# Designing a minibinder against PurS

The target is PurS from Thermomicrobiales, a subunit of the purine biosynthesis enzyme phosphoribosylformylglycinamidine synthase. The site comprises an exposed strand edge, a neighboring helix and the surrounding loops.

Target sequence: MKGDSLGRQPWIIEAEIMPRSGVNDPQGEAVMSGLHALGFSGATRVRCGTVIRIETVASSEADAIRQGTEMCERLLANPVIEQYVVSASLATAASR

Starting 91-residue binder: VSEEEYYITESFLRRGADGSAILTVVVVDASGRFYAYASRLSDFAAAVARSGDPVLAALVRSAESLDLKERYNLSEFNGEKARFPLREFLR

Computed backbone of the complex, before any changes:
């Protein structure tokens, strides 16, 4: 019988957090003004968000997603003004 | 722009700190990658209305009919296939 005691593995959780549509984005407005001043007059909409990457241990991708979702709900995002996408990947050490 | 199909693996509704309904949908893509998208139910409903996916529309109607007191899993949608344009929902 398989053991649920298989060791947890290192995962990287990525949370992409963006302002809700229709919520003021002063950073995006400031960036757009700067782009216009530099001659990028075709820029008509700028939205700014945050990407947070978190290394953790998890037993599966689904477990990593659950952890990341809880982190966003409890700390990383304010659902009144923000929305987010969480994804996860196994942490990989590059060496050769 | 190609359409991508996702399988819903989990969806649940919870009450946010301000009393609002927050919907989370967990999907898996064709390559086996999982994504969890979370937003206010009203924002999700608007995005689904624009994209037109019938599975997601049914999920929204089911979620809107709940008198949410605490977290509720919409397990009837697990395994359903939907067009879920994640980038569109973040824009």
């Amino acid at each position: 019988m398989k053991g649920d005691s298989l060791g947890r593995q290192p995962w990287i959780i990525e949370a992409e957090i963006m302002p809700r549509s229709g919520v003021n984005d002063p950073q995006g407005e400031a960036v757009m003004s700067g782009l216009h001043a530099l001659g990028f007059s075709g820029a008509t909409r700028v939205r700014c968000g945050t990407v947070i990457r978190i290394e953790t241990v998890a037993s599966s991708e689904a477990d990593a997603i659950r952890q990341g979702t809880e982190m966003c709900e409890r700390l990383l995002a304010n659902p009144v003004i923000e929305q987010y996408v969480v994804s996860a990947s196994l942490a990989t050490a590059a060496s050769r | 722009v190609s359409e991508e199909e996702y399988y819903i693996t989990e969806s649940f509704l919870r009450r946010g700190a301000d009393g609002s309904a927050i919907l989370t949908v967990v999907v898996v893509d064709a390559s086996g990658r999982f994504y969890a998208y979370a937003s206010r139910l009203s924002d999700f409903a608007a995005a689904v209305a624009r994209s037109g996916d019938p599975v997601l529309a049914a999920l929204v109607r089911s979620a809107e009919s709940l008198d949410l007191k605490e977290r509720y899993n919409l397990s009837e949608f697990n395994g359903e296939k939907a067009r879920f344009p994640l980038r569109e929902f973040l824009r």

All structures and binding effects here are computed, so experiments might tell a different story.

At the start, the binder's third strand pairs with the target's edge strand, binder A36 and A38 making backbone hydrogen bonds to target V86 and Y84. Each design introduces substitutions into the reference, the best binder so far.

## Design 1: L90A

With L90A, predicted binding is weaker. L90, in the binder's last helix, only grazes target E16 and M18. The alanine variant cannot be placed reliably, so any loss of hydrophobic support remains a guess.

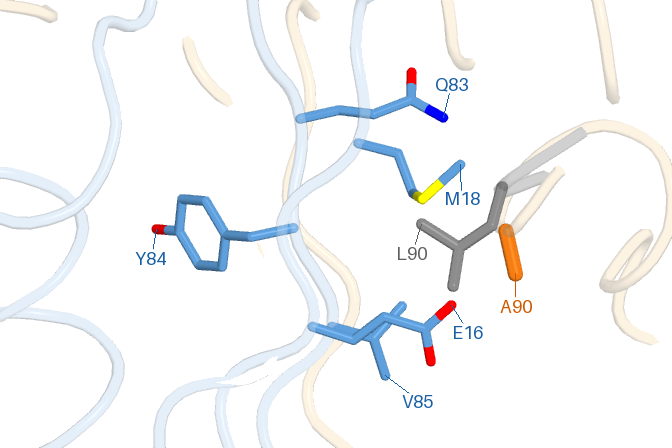
L90A near target E16, M18 and V85, with the old side chain gray, the new one orange and target residues blue. Each close-up shows one of several predicted models, with close polar atoms joined by dashes; the text counts only contacts that most of the models share.

## Design 2: Y37I, R91L

Y37I and R91L together raise predicted affinity sharply. Isoleucine, well suited to a strand, keeps the tyrosine's packing on target V85. At the binder's C-terminus, leucine retains the backbone hydrogen bond to target R45 and adds packing on R47. Removing a positive charge beside these arginines plausibly helps, though neither substitution is tested alone. This becomes the reference.

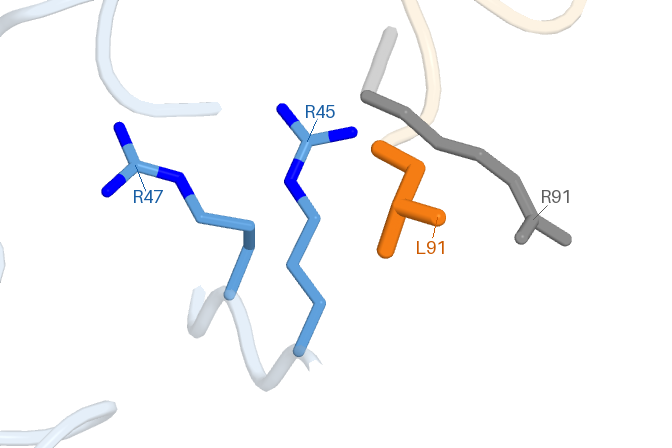
R91L beside target R45 and R47.

## Design 3: R33S, S39T, F89L

The modelled interaction gets much weaker with R33S, S39T and F89L. On the pairing strand, S33 gives up the salt bridge to target E61, and T39 packs on target Q83 where serine made a hydrogen bond. L89 keeps its backbone bond to Q83, but nearby binder L86 and L90 lose their packing on target V85 and E16, respectively. Any of these losses could contribute.

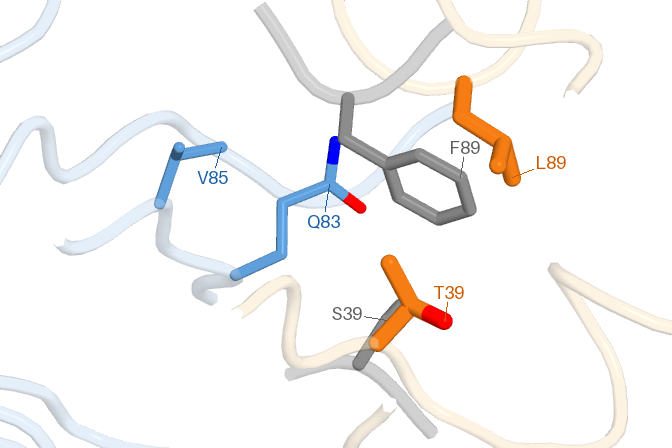
F89L and S39T with target Q83 and V85.

## Design 4: R33A, F34W, L90V

Combining R33A, F34W and L90V leaves predicted affinity about the same, and the reference stays. W34 touches target E61, A62 and I65 as phenylalanine did, and V90 preserves packing on target E16 and V85. A33 loses the salt bridge to E61, which therefore looks dispensable unless the other substitutions compensate.

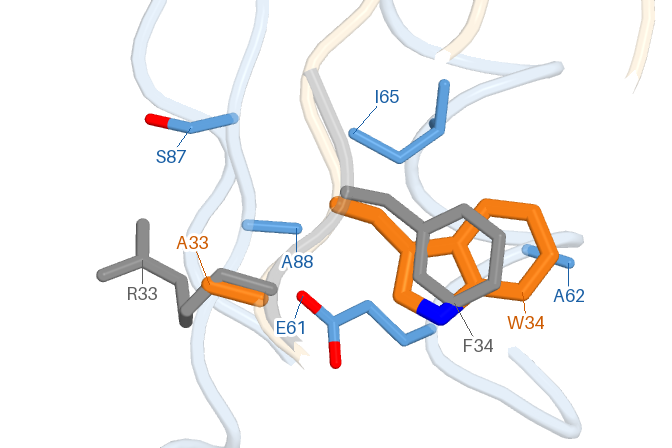
F34W and R33A near target E61, A62 and I65.

## Design 5: S39A, E88V, F89W

S39A, E88V and F89W are together expected to hurt. Alanine lacks the hydroxyl that bonded to target Q83. In the last helix, V88 loses an already marginal contact with Q83, while W89 keeps its backbone bond. Design 3 also lost the serine's bond, making it a suspect, but both designs alter binder F89 too.

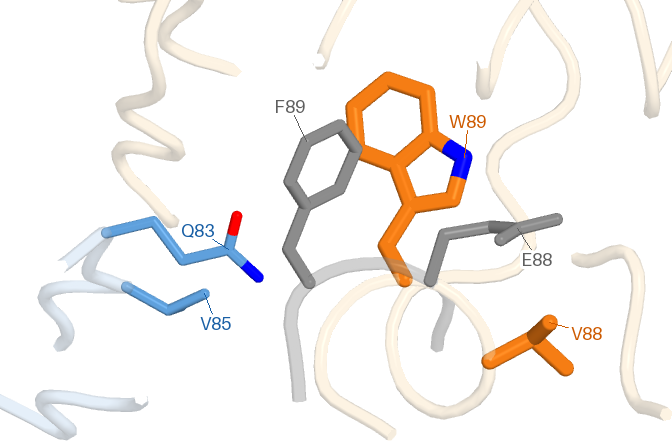
F89W and E88V beside target Q83 and V85.

## Design 6: V26I, R40N, L91F

Predicted affinity increases with V26I, R40N and L91F. On the binder's second strand, the longer I26 packs on target I65, which valine hardly reached. N40 still lies against target R20, without the like charge. F91 packs on both target R45 and R47, a reasonable setting for an aromatic ring, and its backbone bond shifts to R47. Binder R71 also gains a salt bridge to target E73. The credit cannot be divided, and all three substitutions enter the reference.

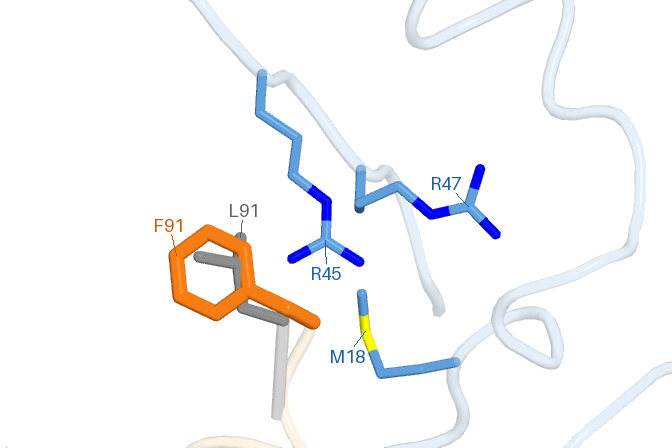
L91F among target M18, R45 and R47.

## Design 7: I37L, D43Y, L90Y

With I37L, D43Y and L90Y, predicted affinity falls steeply. L37 still packs on target V85, and Y90 adds a hydrogen bond to target E16. In the binder's first helix, however, Y43 trades the salt bridge with target R20 for packing on S21 and Q83. Binder F91 loses its R45 packing and R47 bond, and R71 its salt bridge. These losses apparently outweigh new contacts from binder E88 and F89.

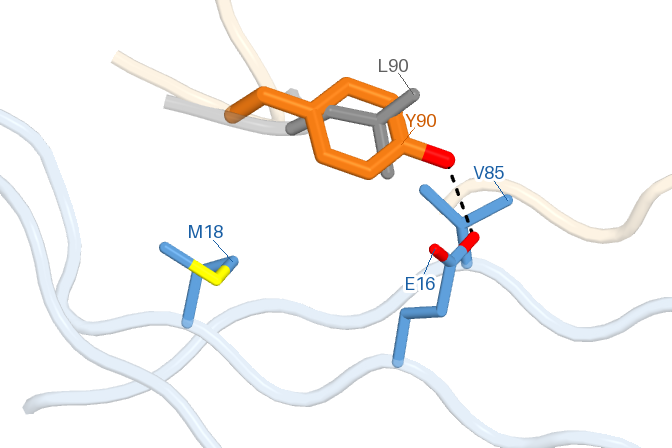
L90Y with target E16, M18 and V85.

## Design 8: D18Q, R33I, A38F

Predicted binding is far weaker with D18Q, R33I and A38F. Previously, binder D18 packed on target V80 from a loop, R33 paired with target E61, and A38 sat against target Y84. No trustworthy pose emerges for the variant. A ring at position 38 might crowd the strand pairing, but that is conjecture.

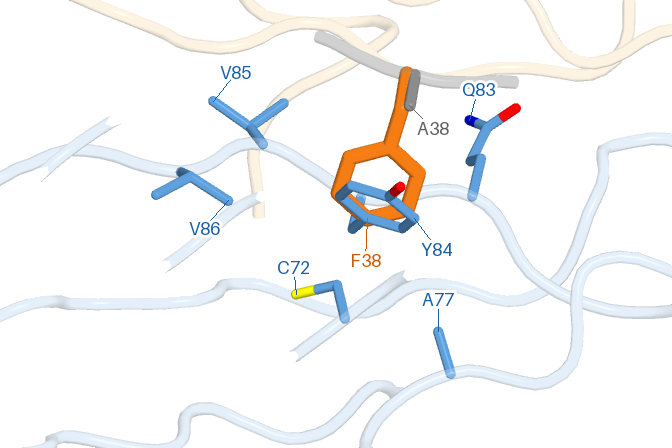
A38F, overlaid on the reference pose, near target Q83, Y84, V85 and V86.

## Design 9: E10S, F91Y

E10S with F91Y brings a large decrease in predicted affinity. E10, on the binder's first strand, only brushed target R66, and serine makes no lasting contact. Y91 merely skims target M18, R45 and R47, losing the phenylalanine's packing and backbone bond. The added hydroxyl may fit poorly here, although E10S could also contribute.

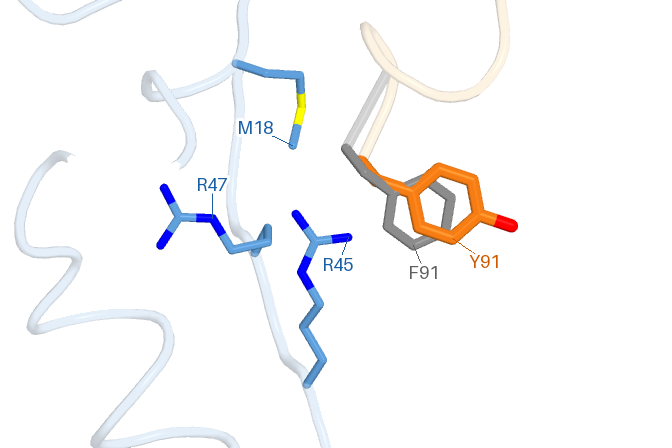
F91Y beside target M18, R45 and R47.

## Design 10: N40D

N40D lowers predicted affinity. Aspartate keeps the packing on target R20 and adds a salt bridge, while binder R71 loses its bridge to target E73. Binder D43 already pairs with R20, so another carboxylate may cost more in desolvation and repulsion than it returns.

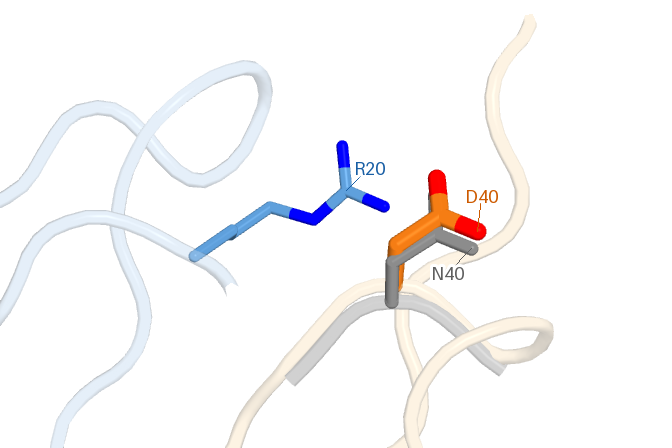
N40D next to target R20.

## Design 11: R14L

The modelled interaction gets weaker with R14L. Leucine, on the binder's first strand, still packs on target E73 but cannot form the arginine's salt bridge. Since this substitution comes alone, the charge pair very likely matters.

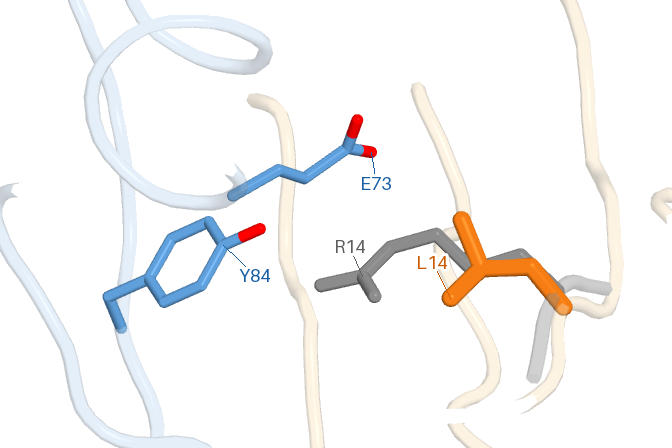
R14L with target E73 and Y84.

## Design 12: F12H, D18L, D43E

F12H, D18L and D43E are expected to hurt considerably. Position 12, on the first strand, is at the fringe of the interface with either ring, and E43 preserves the salt bridge to target R20. L18 no longer rests on target V80, and binder F89 loses its backbone bond to target Q83. The loop may depend on aspartate for its shape, but no variant isolates that effect.

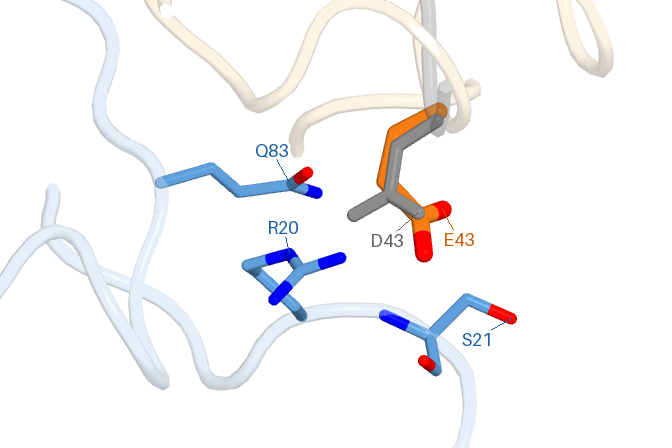
D43E near target R20, S21 and Q83.

## Design 13: N40R

Restoring arginine with N40R makes little difference to predicted binding, so asparagine stays. R40 again brings a like charge near target R20, perhaps offset by a new hydrogen bond to the backbone of target P79. Binder R71 loses its salt bridge here too, so that loss alone is unlikely to explain design 10. The result also suggests that R40N contributed little to design 6.

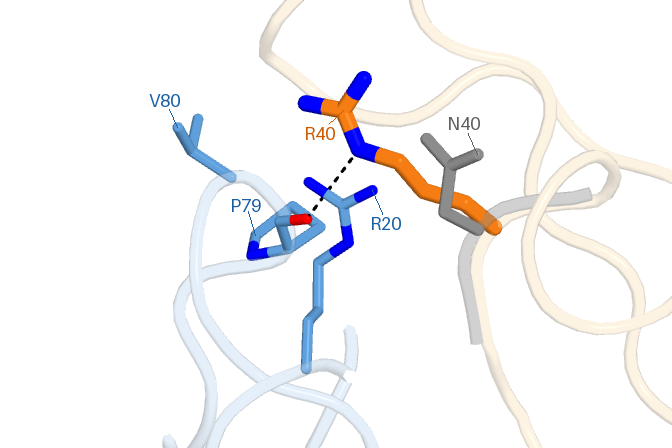
N40R among target R20, P79 and V80.

## Design 14: A36W

Predicted affinity drops sharply with A36W. A36 lies in the middle of the pairing strand, bonded through its backbone to target V86. The variant's pose is too uncertain to read, but an indole probably finds no room against the target helix.

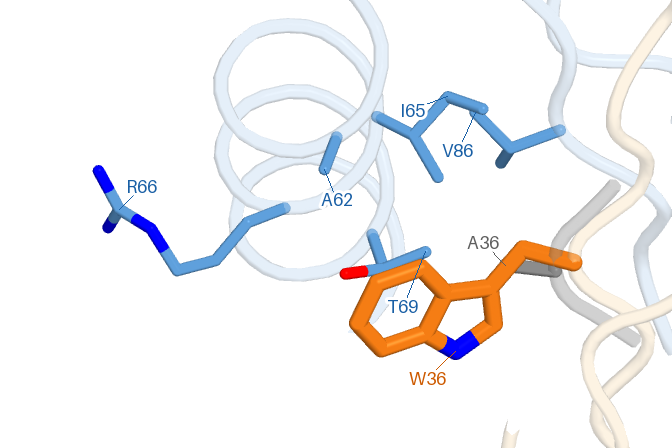
A36W with target I65, R66, T69 and V86.

## Design 15: G32A, Y35L, A38L

G32A, Y35L and A38L, all on the pairing strand, make predicted binding much weaker. Position 32 remains barely in reach of target E61, and L35 keeps the packing on target V85 and S87. L38 stays bonded to target Y84 and now touches E73. Binder E88 gains a backbone bond to target Q83, but I37 loses its packing, R71 its salt bridge and F91 its backbone bond. As in design 8, bulk at position 38 is a plausible but unproven cause.

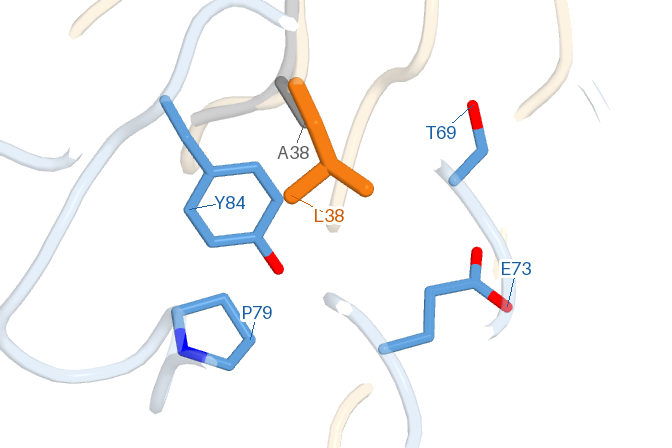
A38L among target T69, E73, P79 and Y84.

## Design 16: F34A

With F34A, predicted affinity rises, and this becomes the reference. Alanine keeps the backbone hydrogen bond and packing with target E61 while giving up contact with A62 and I65. The contacts do not explain the gain. The strand may settle more easily without a ring, though tryptophan was tolerated in design 4.

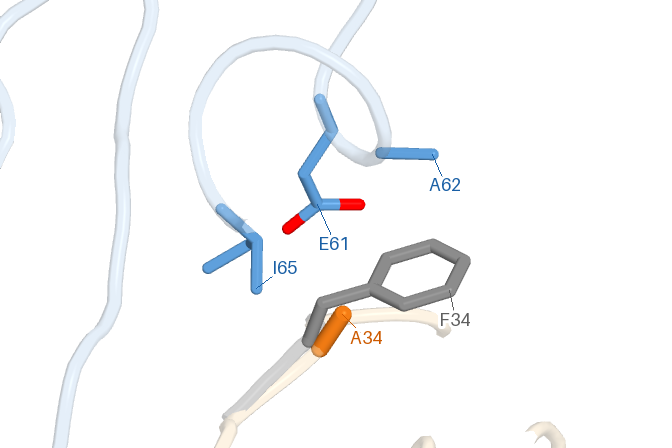
F34A beside target E61, A62 and I65.

## What the target wants from a binder

Design 16 is the best overall, with a confidently modelled interface and far stronger predicted binding than the start. It carries V26I, F34A, Y37I, R40N and R91F.

Final sequence: VSEEEYYITESFLRRGADGSAILTVIVVDASGRAYAIASNLSDFAAAVARSGDPVLAALVRSAESLDLKERYNLSEFNGEKARFPLREFLF

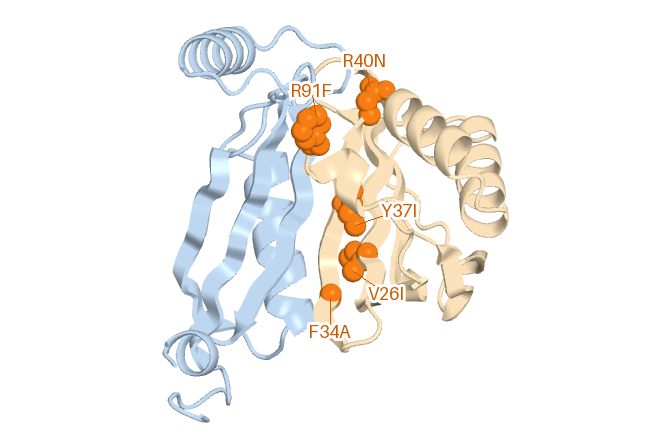
The final complex, with the target pale blue, the binder pale orange and side chains that differ from the start shown as orange spheres.

The predictions favor a binder strand that pairs with target Y84 and V86, with small side chains at binder positions 34, 36 and 38. Single substitutions support this at 34 and 36, while the case for 38 rests on combinations. Binder Y35, I37, L86 and L90 cover target V85 with aromatic and aliphatic groups, and position 90 appears to need more than alanine.

Around this core, the models favor arginine at binder position 14 against target E73. With less direct evidence, they also favor serine at 39 for target Q83, aspartate at 43 for target R20, aspartate at 18 against target V80, and phenylalanine at 91 against target R45 and R47. Position 40 accepts asparagine or arginine.

The predictions argue against bulk in the middle of the strand pairing, aspartate at 40 and, more tentatively, tyrosine at 91. Extra contacts alone are a poor guide here, since a new salt bridge lowers predicted affinity while trimming a packed ring raises it.